# Fitting a nanobody to a Cotesia SKP1 domain protein

An arginine stands out among the nonpolar side chains of a mostly helical site on the target, a SKP1 component dimerisation domain-containing protein from Cotesia. The binder facing it is a nanobody. Every structure and outcome here comes from computation, with nothing measured in an experiment.

Target sequence: MNRGNGDFVTIRCSDGDIRTRRSALQPYRALYEARSAFSGALSEIRLPHLPTSVAGQIVTWAERHMNDPGRSSFEPTQNVDVTLTPEDSNQLSSLDINTLLQVIQASDEYIILDLLSGACKRAAEVFENTDPMVLRRELFNGESGFSEEEEERLRHETEWIEEL

Starting nanobody: QVQLVESGGGLVQAGGSLRLSCAASGFTSGLTFYWWYRQAPGKEREWVAAINSRIGVTWYADSVKGRFTISRDNAKNTVYLQMNSLKPEDTAVYYCNVIILTISGNNADYWGQGTQVTVSA

In silico complex, binder last:
């Protein structure tokens, strides 16, 4: 008899699957769309636009915090302000800015408010210590936020305005 | 369709103030970065200020810290740049830009057409 399988859920992502414990995800009801999913035998959660690179970060965080005292489901408008542990900080600081921002976006969409709080704190640190143009380049796969054609096109379109 | 419309530019004397607005439409609010850039004649475009309300951060270029304030009204989907203690070197075309983040990482950006700010000595 395999009792361990009843304790797990599979997240079906855009590029693969990730398994985790059901108790790790219990506070994050928006992840499984049916808010009663953890009252039954639900064994999978379908998130077809979520990459495994992002889902893995959610799972890593959720498993680390699954036994925190007072942990409960989050309401969409709830204010949550976490104090990052060293392990939390190590996880978040290991992420490139694109992955970190994807984690923030996913946490916001799926109401993962503790991770959202921690990831936003890390993002603020990155922004304070990085040239915004470097950050912009990272957001567009190494571009400056403009392609060369876009920069030339914009310069041409605004040249007459600069003569004022 | 995403649209950004800047307003509030004009001519002002040194030491004066202006408030720029960027009205955004064609997308819902979320994890978005709003940027103000400026470009003076003969110079490269430079960033001035940025905001992400969800992360809870604002940024300012060193040249404008303490004088400029960026803010957002989520209900109106409008970003503001309050410019105080203006100097002639603040003279430029000011551009609004938004970066819309996605869970997949396929981010998109949009630009307004700009508004002229001229600061006379």
């Amino acid at each position: 008899m395999n009792r361990g399988n009843g304790d797990f859920v599979t997240i079906r992502c855009s590029d693969g699957d990730i398994r985790t414990r059901r108790s790790a995800l219990q506070p994050y009801r928006a992840l499984y769309e049916a808010r009663s999913a953890f009252s039954g035998a639900l064994s999978e959660i379908r998130l077809p636009h979520l990459p495994t690179s992002v889902a893995g970060q959610i799972v890593t965080w959720a498993e680390r915090h699954m036994n925190d005292p007072g942990r409960s489901s989050f309401e969409p408008t709830q204010n949550v302000d976490v104090t990052l542990t060293p392990e939390d900080s190590n996880q978040l600081s290991s992420l490139d800015i694109n992955t970190l921002l994807q984690v923030i976006q996913a946490s916001d969409e799926y109401i993962i408010l503790d991770l959202l709080s921690g990831a936003c704190k890390r993002a603020a640190e990155v922004f304070e210590n990085t040239d915004p143009m470097v950050l912009r380049r990272e957001l567009f796969n190494g571009e400056s936020g403009f392609s060369e054609e876009e920069e030339e096109r914009l310069r041409h379109e605004t040249e007459w305005i600069e003569e004022l | 369709q995403v649209q950004l419309v800047e307003s509030g530019g004009g001519l002002v004397q040194a030491g004066g103030s202006l408030r720029l607005s960027c009205a955004a439409s064609g997308f819902t609010s979320g994890l978005t970065f709003y940027w103000w850039y400026r470009q003076a004649p003969g110079k490269e475009r430079e960033w001035v200020a940025a905001i992400n309300s969800r992360i809870g951060v604002t940024w300012y270029a060193d040249s404008v810290k303490g004088r400029f304030t960026i803010s957002r009204d989520n209900a109106k989907n409008t970003v503001y740049l309050q410019m105080n203690s203006l100097k002639p070197e603040d003279t430029a075309v000011y551009y609004c830009n938004v970066i819309i983040l996605t869970i997949s990482g396929n981010n998109a950006d949009y630009w307004g057409q700009g508004t002229q700010v001229t600061v006379s000595a």

Numbering runs sequentially along each chain, without an antibody scheme, making that arginine Arg136. Each variant is built from and compared with the parent, the best design so far.

## 1. W35F and D109N

Binder Trp35 in CDR1 rests on target Pro132, while Asp109 in CDR3 forms a salt bridge with target Arg136 and touches Phe140. What follows from a smaller ring and an uncharged amide?

Prediction: The variant is predicted to bind far worse, and no reliable pose emerges. Losing the charge opposite Arg136 may contribute, but either substitution could be responsible.

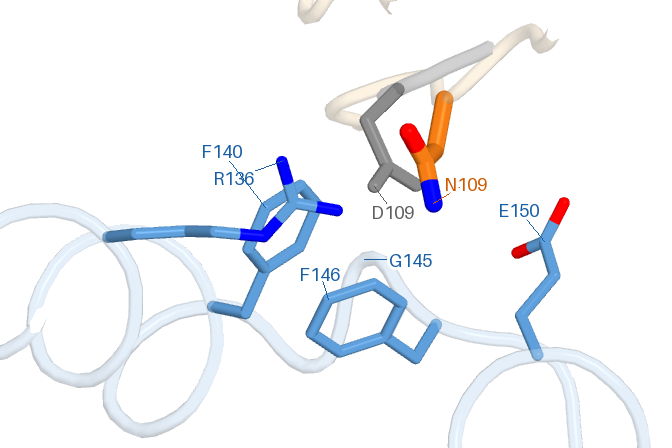
D109N near target Arg136 and Phe140, with the old side chain gray, the new one orange and target residues blue. Only one of the repeated predictions is pictured each time, with dashes for its possible hydrogen bonds; the text goes by what most predictions agree on, which may be fewer bonds.

## 2. V57G and G105A

Binder Val57 in CDR2 lies against target Ala124 and Phe127, and Gly105 in CDR3 grazes target Gln102. What if one side chain disappears and another appears?

Prediction: The pair is predicted to be strongly deleterious. Ala105 meets Gln102, but Gly57 has no lasting contact. The pose moves, and despite gains elsewhere, binder Ile55 leaves target Ile104, Ala123 and Phe127. Weakened CDR2 packing is a plausible cause.

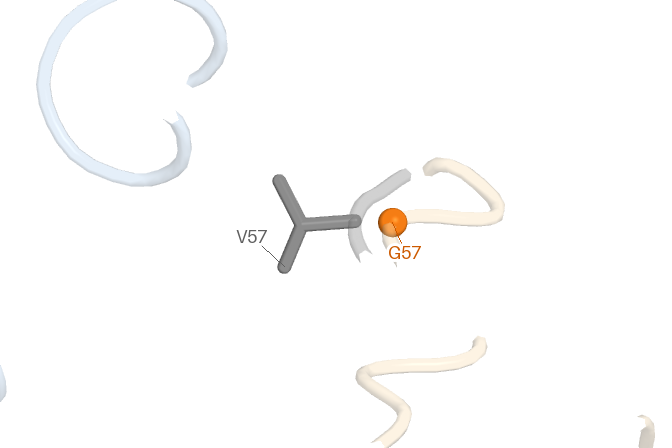
V57G, with the parent overlaid on the variant's pose.

## 3. I99F

Binder Ile99 in CDR3 touches target Arg136, Leu139 and Phe140. How does an aromatic ring fare here?

Prediction: Worse binding is predicted. In a shifted pose, Phe99 keeps Leu139 and Phe140 but loses Arg136, suggesting that the ring fits less well than a compact, branched chain.

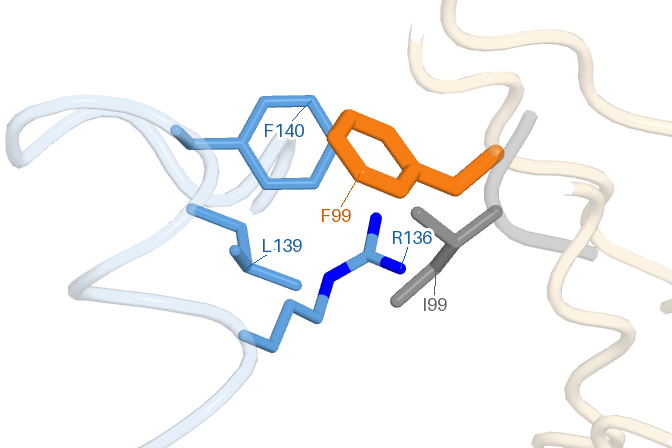
I99F beside target Arg136, Leu139 and Phe140.

## 4. W59M

Binder Trp59 in CDR2 leans on target Phe127 and hydrogen-bonds to its backbone. What does a flexible methionine do in its place?

Prediction: The substitution is predicted to be damaging. Met59 touches target Ala124 and Phe127 as the binder repositions, but its side chain cannot donate a hydrogen bond. The lost bond or the lost ring surface probably accounts for the cost.

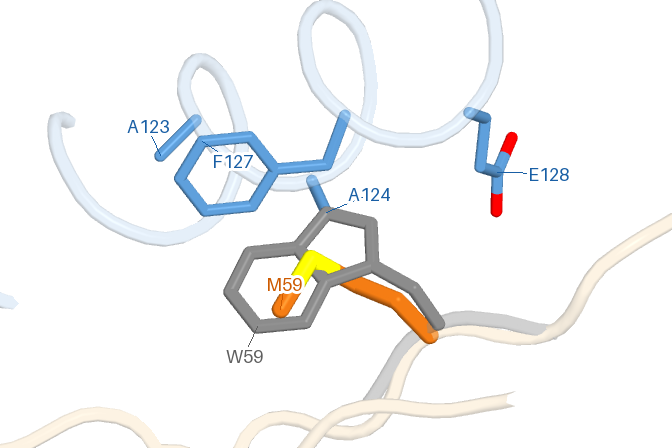
W59M near target Ala124 and Phe127, with the parent overlaid on the variant's pose.

## 5. N97S and D109S

Binder Asn97 and Asp109, both in CDR3, engage target Arg136 through a hydrogen bond and a salt bridge, respectively. Can serines serve instead?

Prediction: Together they are predicted to be severely damaging, and the binder cannot be placed with confidence. Short, uncharged serines probably hold the arginine poorly, though their separate effects are unknown.

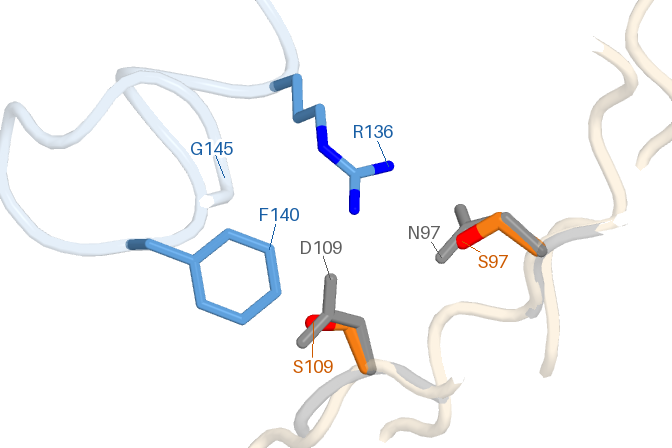
D109S and N97S near target Arg136 and Phe140, with the variant overlaid on the parent's pose.

## 6. I55T

Binder Ile55 in CDR2 nestles among target Ile104, Cys120, Ala123 and Phe127. What happens with threonine, also branched but smaller and polar?

Prediction: This variant is predicted to bind far worse and has no dependable pose. A hydroxyl is likely a poor exchange for hydrocarbon in this nonpolar patch.

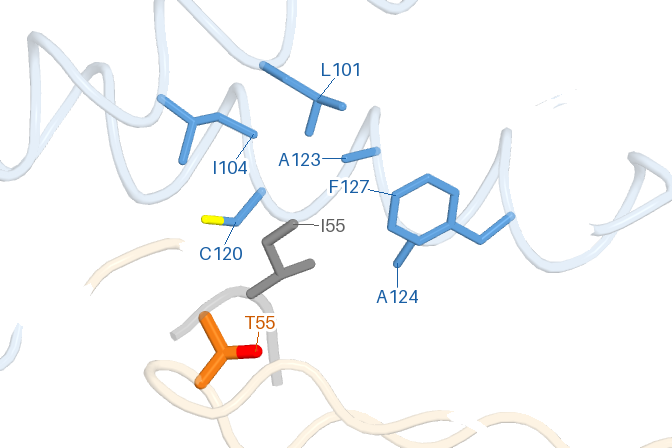
I55T near target Ile104, Cys120, Ala123 and Phe127, with the variant overlaid on the parent's pose.

## 7. I55E

Binder Ile55 again starts against target Ile104, Cys120, Ala123 and Phe127. How does a longer, charged glutamate compare?

Prediction: It is predicted to be strongly deleterious. Glu55 finds no stable partner, and the altered pose separates binder Val57 from Phe127, although binder Asn107 gains a hydrogen bond to target Asn98. Burying a carboxylate here is probably too costly.

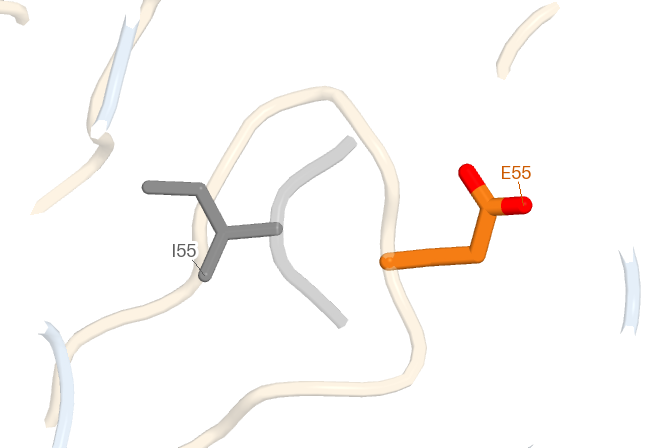
I55E, with the parent overlaid on the variant's pose.

## 8. W59Y and I103N

Binder Trp59 contacts target Phe127 and its backbone. Ile103 in CDR3 sits against target Leu50, Gln105, Ala106 and Glu109, with a backbone hydrogen bond to Gln102. What comes of making both more polar?

Prediction: Far worse binding is predicted. The pose changes, and Tyr59 touches only target Ala124. Asn103 keeps the backbone bond and hydrogen-bonds to Glu109, but loses its packing. The added bond apparently cannot repay the losses across both positions.

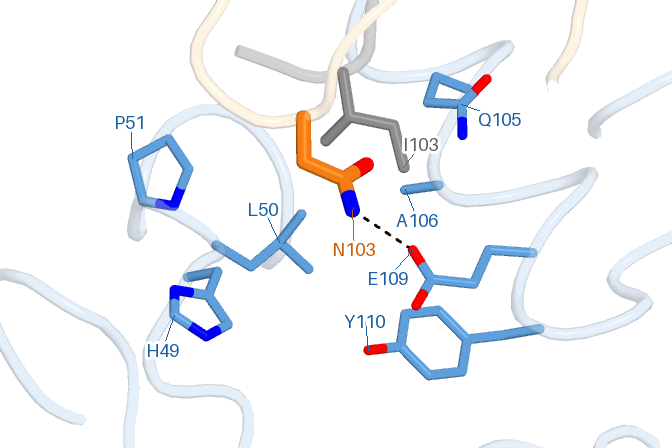
I103N near target Leu50, Gln105, Ala106 and Glu109.

## 9. N52F and D109E

Binder Asn52 in CDR2 has no consistent target contact, while Asp109 pairs with target Arg136 and touches Phe140. What do a ring and a longer acid bring?

Prediction: The pair is predicted to be beneficial, and this variant becomes the parent. Phe52 reaches target Leu101 and Phe127, while Glu109 preserves the salt bridge and the Phe140 contact. Binder framework residue Tyr37 also meets Arg136. Added nonpolar packing with the charge retained may explain the gain, though neither substitution is tested alone.

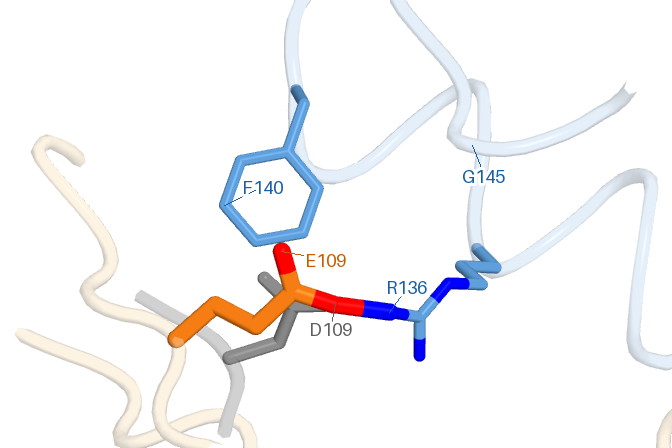
D109E beside target Arg136 and Phe140.

## 10. L31R and I103S

Binder Leu31 in CDR1 touches target Ile104 and Gln105, with a backbone hydrogen bond to the latter. Binder Ile103 still lies against target Leu50, Gln105, Ala106 and Glu109. How do arginine and serine fare?

Prediction: They are predicted to be highly damaging. Arg31 forms a salt bridge with target Asp108 but leaves Ile104, and Ser103 loses Leu50 and Glu109. The binder moves, and its Tyr37, Asn97 and Ile99 disengage from target Arg136. These losses seem to outweigh the new charge pair.

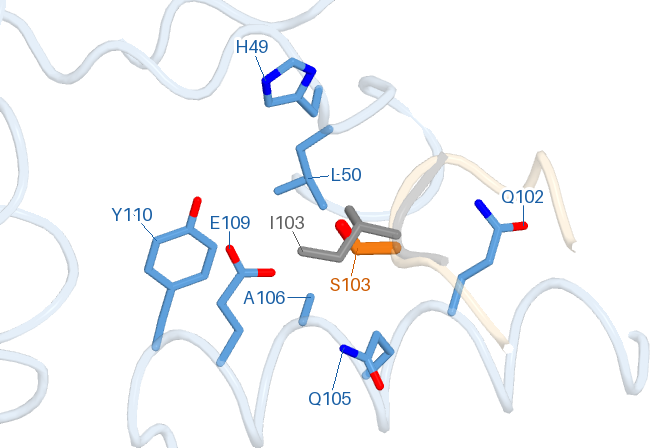
I103S near target Leu50, Gln102, Gln105 and Ala106.

## 11. I99F

Binder Ile99 still contacts target Arg136, Leu139 and Phe140. How does phenylalanine behave in a parent carrying Phe52 and Glu109?

Prediction: It is again predicted to bind worse. Phe99 loses Arg136, as does binder Tyr37. The same result in two backgrounds supports the idea that shape matters here as well as hydrophobicity.

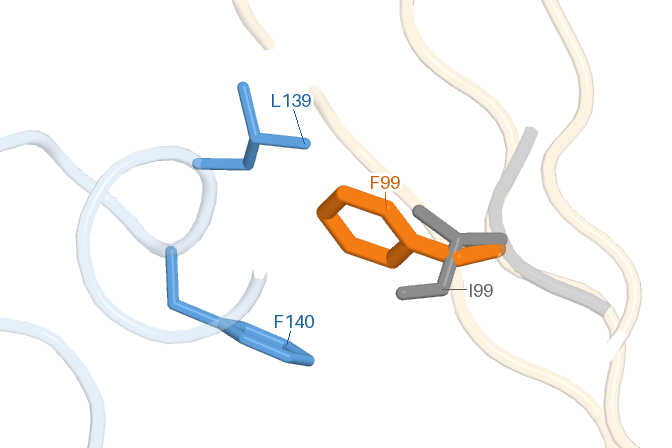
I99F near target Leu139 and Phe140, with the parent overlaid on the variant's pose.

## 12. G30Q and F33V

In the binder's CDR1, Gly30 brushes target Gln105 and Phe33 now rests on target Leu139. What if the first grows and the second shrinks?

Prediction: The combination is predicted to be neutral and is not carried forward. Gln30 makes no persistent contact, and Val33 touches target Leu135. Contacts elsewhere are both gained and lost, so a smaller nonpolar residue at 33 may suffice in this pairing.

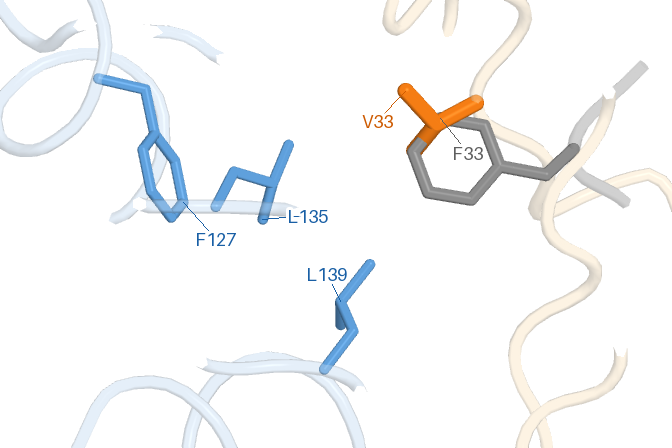
F33V near target Phe127, Leu135 and Leu139.

## 13. L101H

Binder Leu101 in CDR3 lies against the target's own Leu101 and Leu139. What happens when a polar ring replaces it?

Prediction: Histidine is predicted to be advantageous and joins the parent. In an adjusted pose, His101 touches target Asn98, Leu101 and Gln102 and hydrogen-bonds to Asn98 and Gln105. Binder Thr102 adds a backbone bond to Gln105, and Phe33 gains target Leu101 and Leu135. The ring likely suits this spot because it can pack while bonding to neighboring amides.

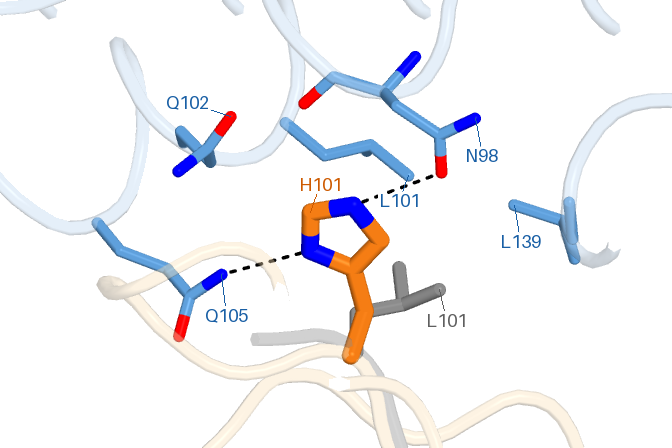
L101H near target Asn98, Leu101, Gln102 and Gln105, with the earlier binder overlaid on the variant's pose.

## 14. F33S and V57N

Binder Phe33 now spans target Leu101, Phe127, Leu135 and Leu139, and binder Val57 touches Phe127. How do small polar side chains compare?

Prediction: The variant is predicted to bind worse. Asn57 still reaches Phe127 as the pose shifts, but Ser33 has no regular partner. Uncovering the nonpolar patch is a likely cause, though V57N may share the cost.

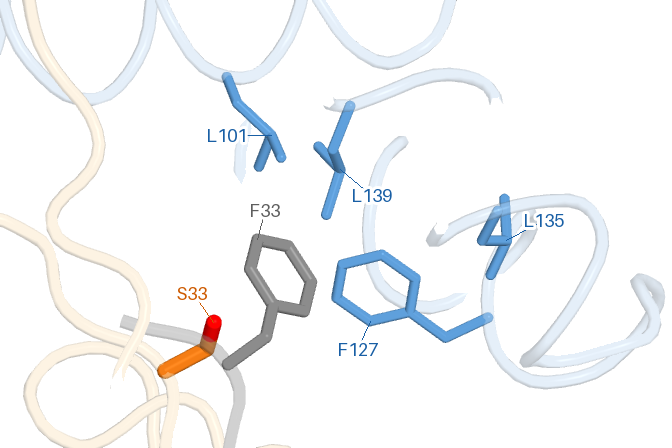
F33S near target Leu101, Phe127, Leu135 and Leu139.

## 15. I55L and A108S

Binder Ile55 now contacts target Cys120, Ala123 and Ala124, while Ala108 in CDR3 skims target Phe140. What follows from moving a branch and adding a hydroxyl?

Prediction: Better binding is predicted, and both substitutions are kept. The binder settles differently, with Leu55 against Cys120 and Ala124 and Ser108 making no sustained contact. These contacts do not explain the gain.

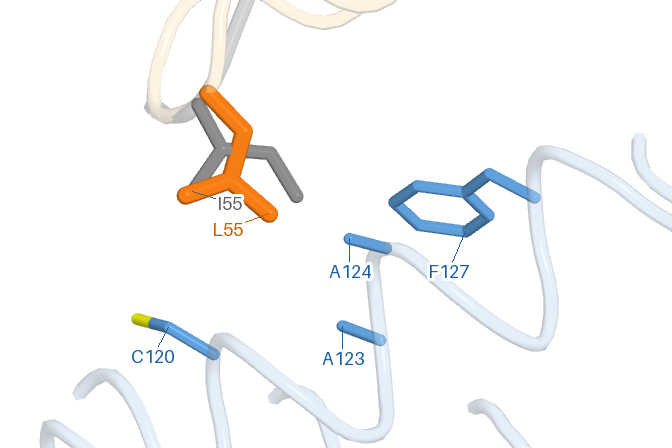
I55L near target Cys120, Ala123, Ala124 and Phe127.

## The resulting design

Variant 15 is the best overall, carrying N52F, I55L, L101H, A108S and D109E. It is predicted to bind far better than the starting nanobody, and its interface is modelled with confidence.

Final sequence: QVQLVESGGGLVQAGGSLRLSCAASGFTSGLTFYWWYRQAPGKEREWVAAIFSRLGVTWYADSVKGRFTISRDNAKNTVYLQMNSLKPEDTAVYYCNVIIHTISGNNSEYWGQGTQVTVSA

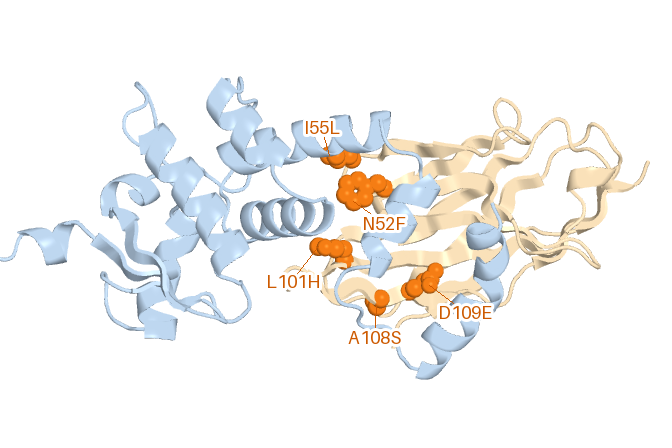
The whole final complex, with the target pale blue, the binder pale orange and side chains that differ from the start as orange spheres.

## What this target wants

The predictions favor nonpolar cover for the surface around target Phe127, supplied by binder Phe33, Phe52, Val57 and Trp59, the last also donating a hydrogen bond. Binder position 55 suits leucine or isoleucine.

Around target Arg136, they favor an acid at binder position 109, Asn97 as a hydrogen-bond partner and compact Ile99. Near target Asn98 and Gln105, binder His101 combines packing with hydrogen bonds, while Leu31 and Ile103 provide hydrocarbon surface.

Single substitutions argue against threonine or glutamate at binder position 55, methionine at 59 and phenylalanine at 99. Paired substitutions suggest, less directly, avoiding loss of the charge at 109, glycine at 57 and small polar residues at 33 or 103. A new polar contact appears most useful when the side chain making it also packs well.